The target is a sugar permease from Enterococcaceae.

Target sequence: MLNIFKKKEVKIVAPTTGIFKELAELSDPVFSKGMMGQGFAIRPIKGEVVSPINGIVTNIFPTKHAISLKSASGLELLIHVGMDTVELNGQGFDVQVKENQKVKSGDNLMFVNLQVLEERDKPNDVIVVFPEYQGKISIPELKSVEQGQKLFDLV

Starting binder sequence: MSEEEREILKLSIRRALIMFEYLITKKIQKRIEEIYEESKDKTIDEALREIWDYMSENVPGFNISFEEFKKKVLKE

Predicted structure:
Amino acid sequence: MLNIFKKKEVKIVAPTTGIFKELAELSDPVFSKGMMGQGFAIRPIKGEVVSPINGIVTNIFPTKHAISLKSASGLELLIHVGMDTVELNGQGFDVQVKENQKVKSGDNLMFVNLQVLEERDKPNDVIVVFPEYQGKISIPELKSVEQGQKLFDLV
Amino acid sequence: MSEEEREILKLSIRRALIMFEYLITKKIQKRIEEIYEESKDKTIDEALREIWDYMSENVPGFNISFEEFKKKVLKE
């Protein structure tokens, strides 16, 4: 019959390797109280950050600590590396992509110098939020994750 | 303000916090949150003007008009 239109699910993969965290576990209330929307974080063991989706890079923050992406279906997300890392003014972030660049899940977005963040006393959690998403995000119980590992789908 | 209007304001504030993060301090973020919490008896326009006034007075480099600010955070 003709009602075969399915909402396109967007696969979300881990943007880095490390320990999965709920946003509520973060020390910065702007994230832990949900002010930026729903999402998750990973405490990284290495500095590679990859795209969690297929999509387009919509914004690279001037201070390079955050990148916005948008999927073909219109799902928007923000990858925010660390807390208070806007204060580093780009130090420690080596962005590998440009605004309006098309990316696939697992493509490298940036390298983060974790030692710089540690020396500057900045938490290094890689935070993913979905600021415009209206539905409930169902996140499985996870502990260790590897970059590129599928975490969940969003509609 | 209605519950629907509260959600619109909440989303507008979220957009402002993301959009202007590179310019604002935690003190400013906290004040914006307070304005939101104190806004129940205000219109959206009044709450956004209070935020805009505060940012204009306290954020170096924040130099946009109220109408431009409103357009950005309401996605008009």

Every structure and effect described here comes from comparing computed models of the complex, not from measurement.

The first variant carries I13->V in the binder's first helix, where isoleucine makes no lasting contact with the target. The modelled interaction gets stronger, and this variant becomes the incumbent, the design on which further mutations are made and judged. V13 only grazes target M35, so the contacts say little about why the smaller side chain is preferred.

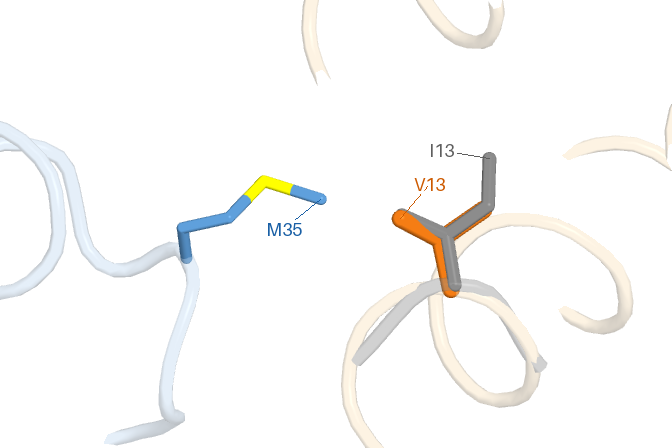
I13->V beside target M35, with the old side chain in gray, the new one in orange and the target in blue. Dashes in these pictures mark polar contacts in a single prediction; a bond that most other predictions lack is treated as absent in the text.

Next comes I24->L, at a binder loop position that also lacks a steady partner on the target. Predicted binding is improved, and the mutation is kept. L24 makes no regular contact either, but binder L17 now rests against target M35. The leucine may act indirectly, adjusting how the neighboring helix sits.

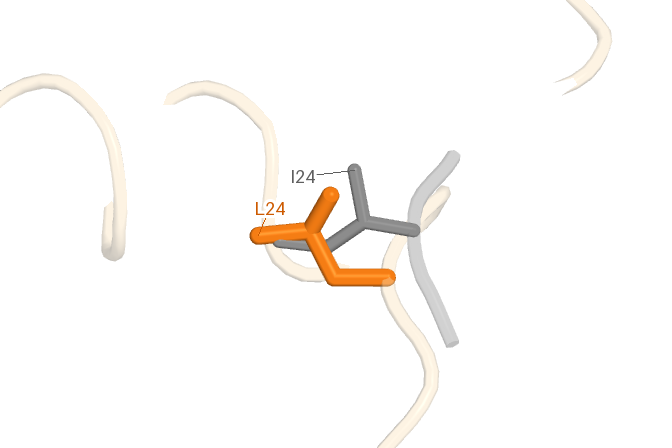
I24->L, with no target residue near enough to be drawn.

R14->I replaces a first-helix arginine that hydrogen-bonds to the backbone of target G34, M35 and P131 and lies against M35, M36, G37 and P131. The modelled interface deteriorates sharply, so R14 stays. The variant cannot be placed reliably on the target, probably because an isoleucine side chain has neither arginine's reach nor its hydrogen-bond donors.

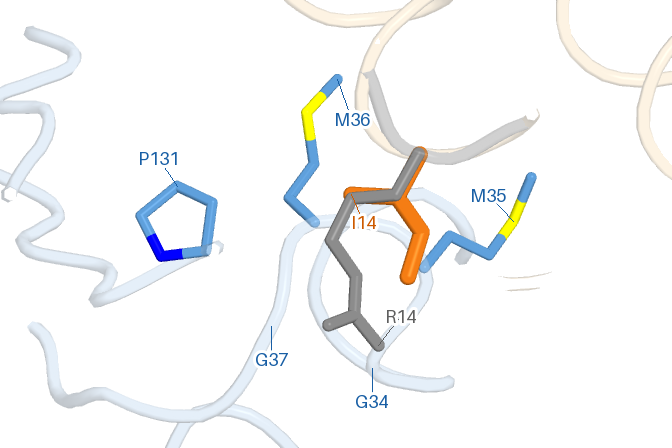
R14->I laid onto the incumbent's pose, with target G34, M35, M36, G37 and P131.

In the second helix, K26->E reverses the charge of a lysine that touches target D84 and forms a salt bridge with it. This is predicted to weaken binding greatly and is dropped. No dependable binding mode emerges. A glutamate facing an aspartate would plausibly turn attraction into repulsion.

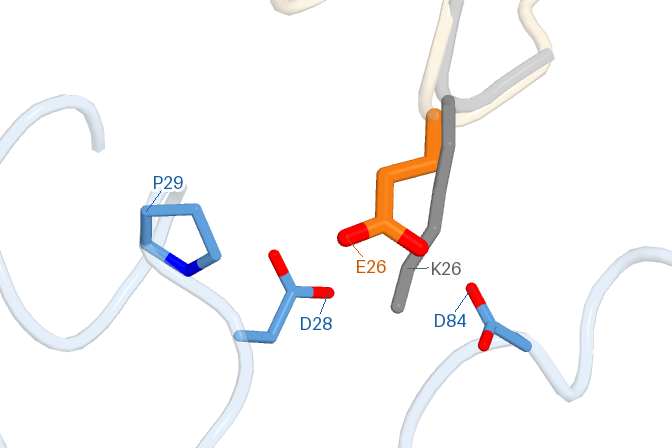
K26->E overlaid on the incumbent's pose, near target D28, P29 and D84.

E33->K makes the opposite reversal further along that helix, where the binder's glutamate pairs with target K33 and leans on target M35. Predicted binding is much reduced, and the incumbent stands. The new lysine still touches M35, but the salt bridge is gone, as is another between binder K75 and target E132. Repulsion between the two lysines is a likely contributor.

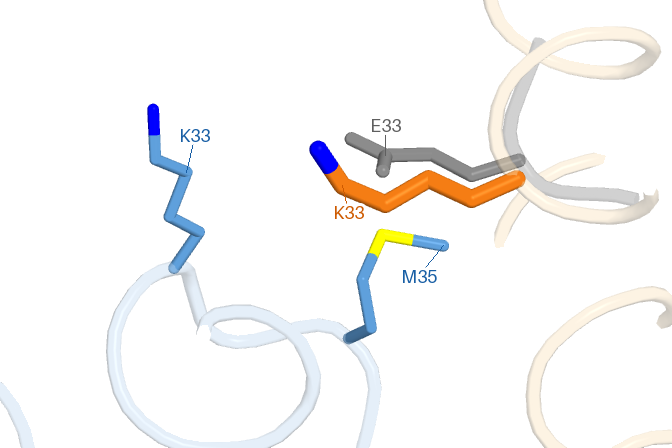
Binder mutation E33->K with target K33 and M35.

R14->D puts an acid in place of the arginine that bonds to the target backbone at G34, M35 and P131. The change is expected to hurt badly and is not kept. The model finds no convincing placement for the binder. Aspartate is short and negatively charged, presumably a poor partner for backbone carbonyl oxygens.

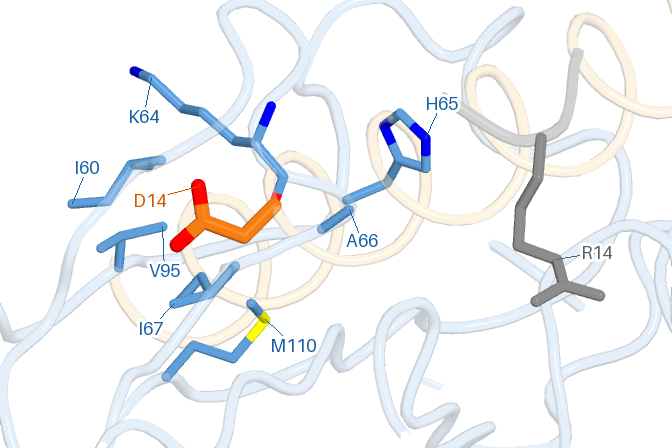
R14->D laid onto the incumbent's pose, with target residues including I60, K64, H65 and I67.

E21->H alters a first-helix glutamate that hydrogen-bonds to target H65 and H80. The modelled interaction gets far weaker, so E21 is retained. The variant's position on the target is uncertain. A carboxylate can accept hydrogen bonds from both histidines at once, an arrangement that another histidine probably cannot reproduce.

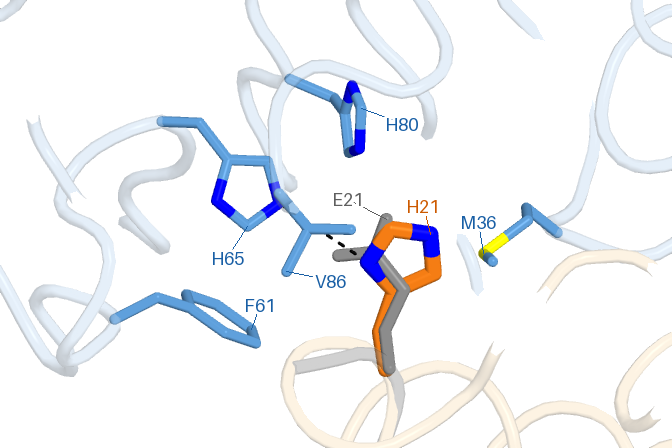
E21->H among target M36, F61, H65, H80 and V86.

L17->V shortens a first-helix leucine that sits against target M35 and M36. Predicted binding is greatly reduced, and the incumbent is unchanged. V17 touches the same methionines, so the contacts alone do not explain the loss. Valine may fill the space less snugly, and its branching near the backbone is less favorable in a helix.

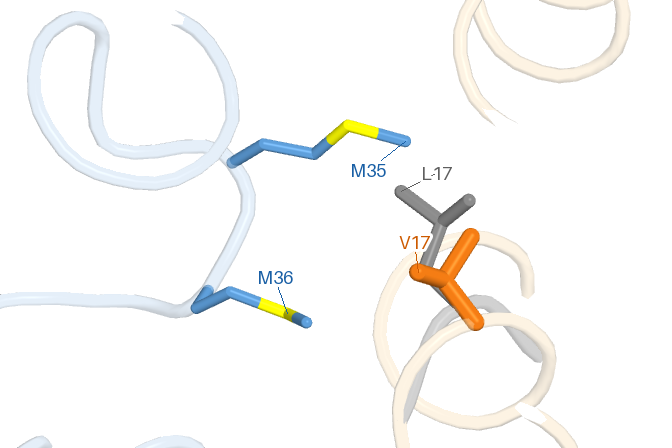
L17->V next to target M35 and M36.

L17->F places an aromatic ring at the same site, where leucine meets target M35 and M36. The modelled interface deteriorates, though less than with valine, and leucine stays. F17 contacts target V30 and M36, while binder V13 gains packing with target M35 and binder E21 with target F61. However, binder I18 loses target L78, and binder E33 loses M35. The bulkier ring seems to shift the surrounding fit at a net cost.

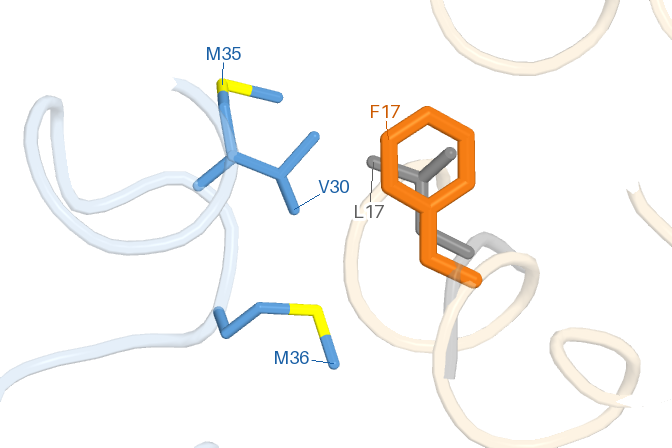
L17->F with target V30, M35 and M36.

R15->Y exchanges the first-helix arginine that forms a salt bridge with target E132. It is predicted to weaken binding severely and is set aside. The complex has no well-defined arrangement, which suggests that the charge pair helps to position the binder and that neutral tyrosine cannot stand in for it.

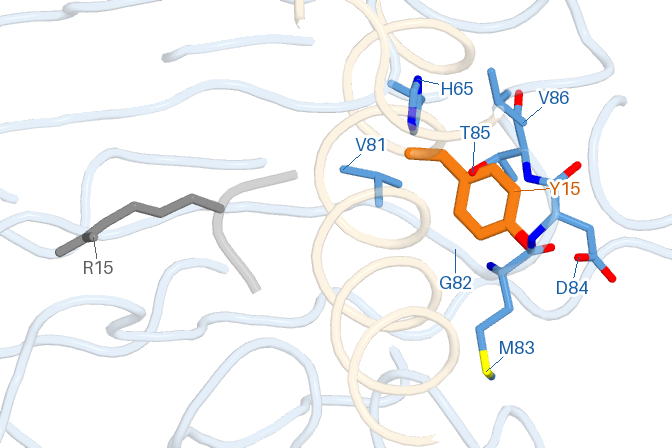
R15->Y overlaid on the incumbent's pose, with target H65 and the stretch from V81 to V86.

With L17->N, the leucine against target M35 and M36 gives way to a polar residue of similar size. The modelled interaction becomes much weaker, and the mutation is discarded. No trustworthy pose results. Methionines offer an amide little hydrogen bonding, and together with valine and phenylalanine, this result suggests that both hydrophobicity and shape matter here.

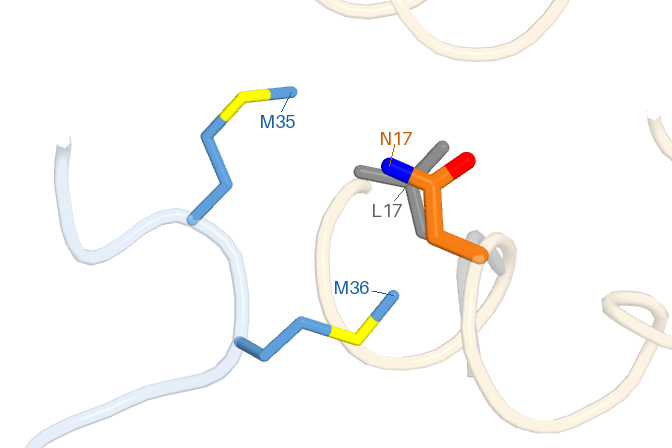
L17->N laid onto the incumbent's pose, beside target M35 and M36.

R14->V sets a small, branched side chain where arginine spans the target's G34 to G37 loop and P131. Predicted binding is drastically reduced, leaving the incumbent in place. The binder again has no reliable position. Like isoleucine, valine cannot supply the side-chain hydrogen bonds, which is the likely problem.

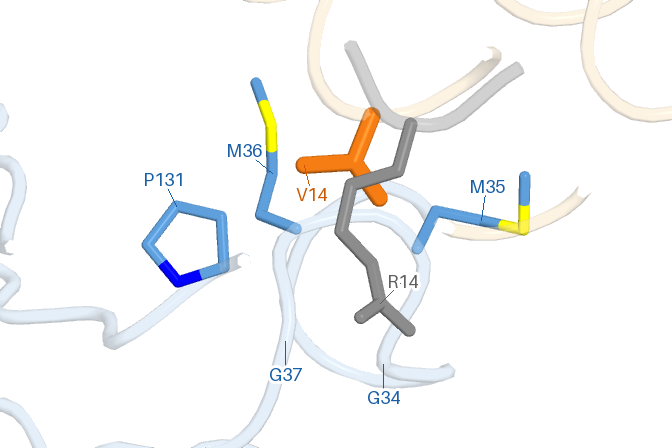
R14->V with target G34, M35, M36, G37 and P131.

E33->L removes the charge from the binder glutamate that pairs with target K33 and touches target M35. The modelled interface improves, making this variant the incumbent. L33 lies against target P29 and M35, and binder K10, V13 and Y36 all gain packing with M35. Besides the original charge pair, the binder gives up the K26 salt bridge to target D84, the L17 contact with M35 and the Q29 contact with target V30. Fuller burial of M35 appears to outweigh these losses. Since leucine does without the salt bridge at position 33, the earlier lysine probably suffered from its own charge more than from the missing pair.

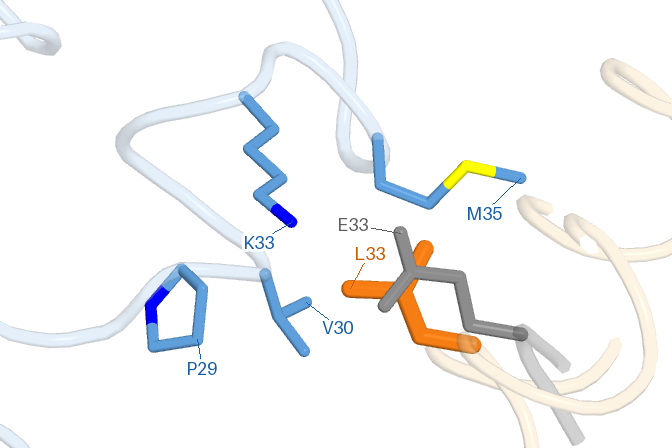
Binder mutation E33->L with target P29, V30, K33 and M35.

R15->Y is now made on the incumbent carrying L33, in which the arginine still pairs with target E132. Once more the mutation is expected to hurt greatly, and it is not adopted. The binding mode is unresolved, so the added packing around target M35 apparently cannot compensate for losing this arginine.

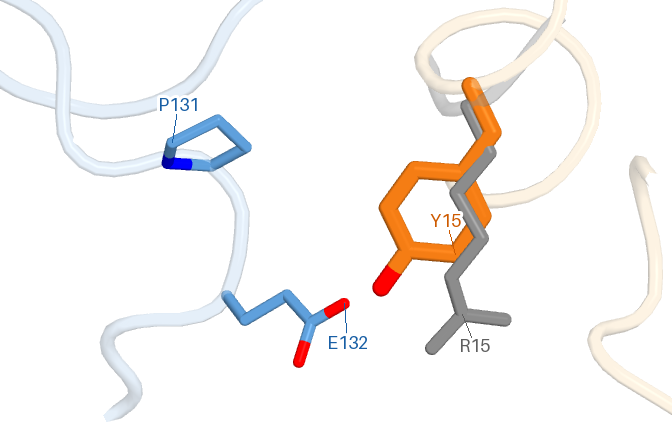
R15->Y beside target P131 and E132.

R14->L substitutes a hydrophobic, helix-favoring residue for the arginine bonded to the backbone of target G34, M35 and P131. The modelled interaction is far weaker, and R14 remains. As with isoleucine, aspartate and valine, no credible pose is found. The simplest reading is that this site needs both length and hydrogen-bond donors.

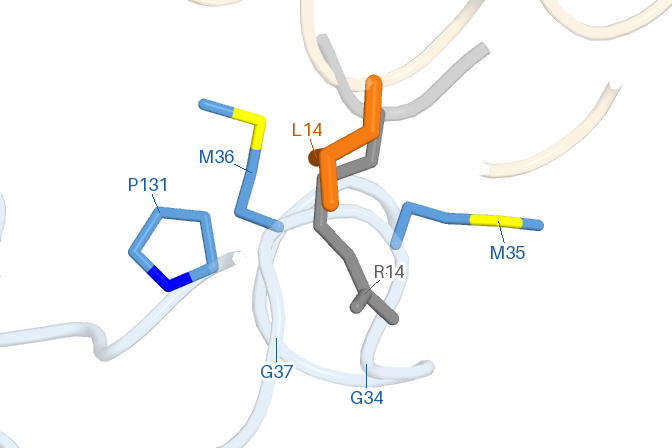
R14->L with target G34, M35, M36, G37 and P131.

K30->V changes a second-helix lysine that rests on target P29. This is predicted to strengthen binding, and the mutation joins the incumbent. The binder's new valine only brushes target P29 and V30, but binder L33 now packs against target V30 too. The shorter side chain may let the helix settle more closely on this nonpolar patch.

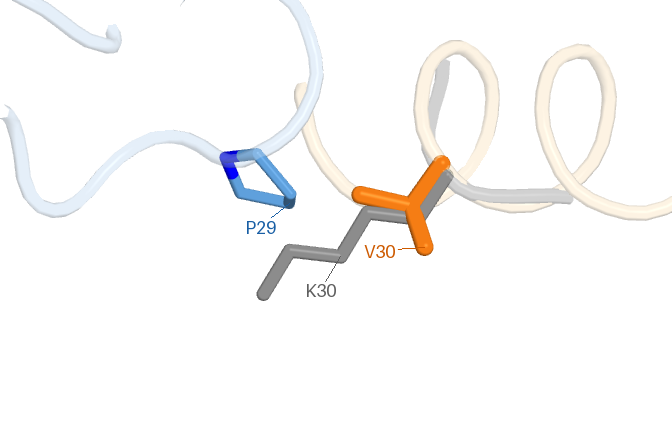
Binder mutation K30->V next to target P29.

The best design overall combines I13->V, I24->L, E33->L and K30->V. Its predicted binding is much improved over the starting binder's, and its interface is modelled with confidence.

Final binder sequence: MSEEEREILKLSVRRALIMFEYLLTKKIQVRILEIYEESKDKTIDEALREIWDYMSENVPGFNISFEEFKKKVLKE

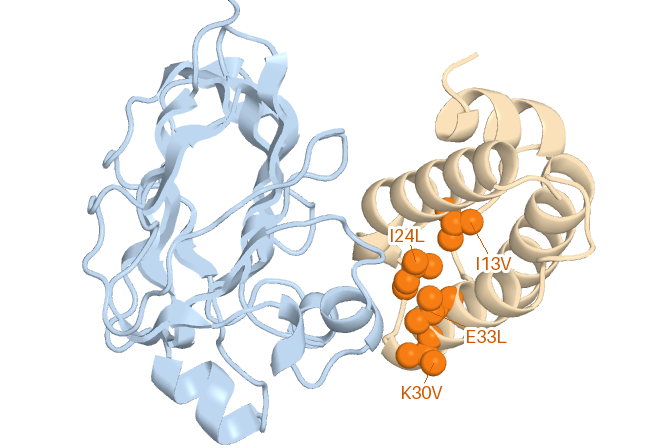
The whole final complex, with the target in pale blue, the binder in pale orange and the side chains that differ from the start as orange spheres.

Against this target, the predictions favor polar anchors on the binder's first helix: R14 to hydrogen-bond with the backbone of target G34, M35 and P131, R15 to pair with target E132, and E21 to engage target H65 and H80. Among these anchors, leucine is the best residue tried at position 17, against target M36. Binder I18 covers target M36, L78 and P131, and binder Y22 meets target P62, although neither position is varied here.

The predictions also favor nonpolar packing around target P29, V30 and M35. Binder L33 touches all three, and K10, V13 and Y36 help to enclose M35, while binder E37 pairs with target K33. Valines at binder positions 13 and 30 and leucine at 24 are preferred to the starting residues, perhaps through small adjustments of fit. On the binder, the models argue against replacing R14, R15 or E21, making position 17 smaller, bulkier or polar, and setting like charges face to face, whether an acid at 26 near target D84 or a lysine at 33 near target K33.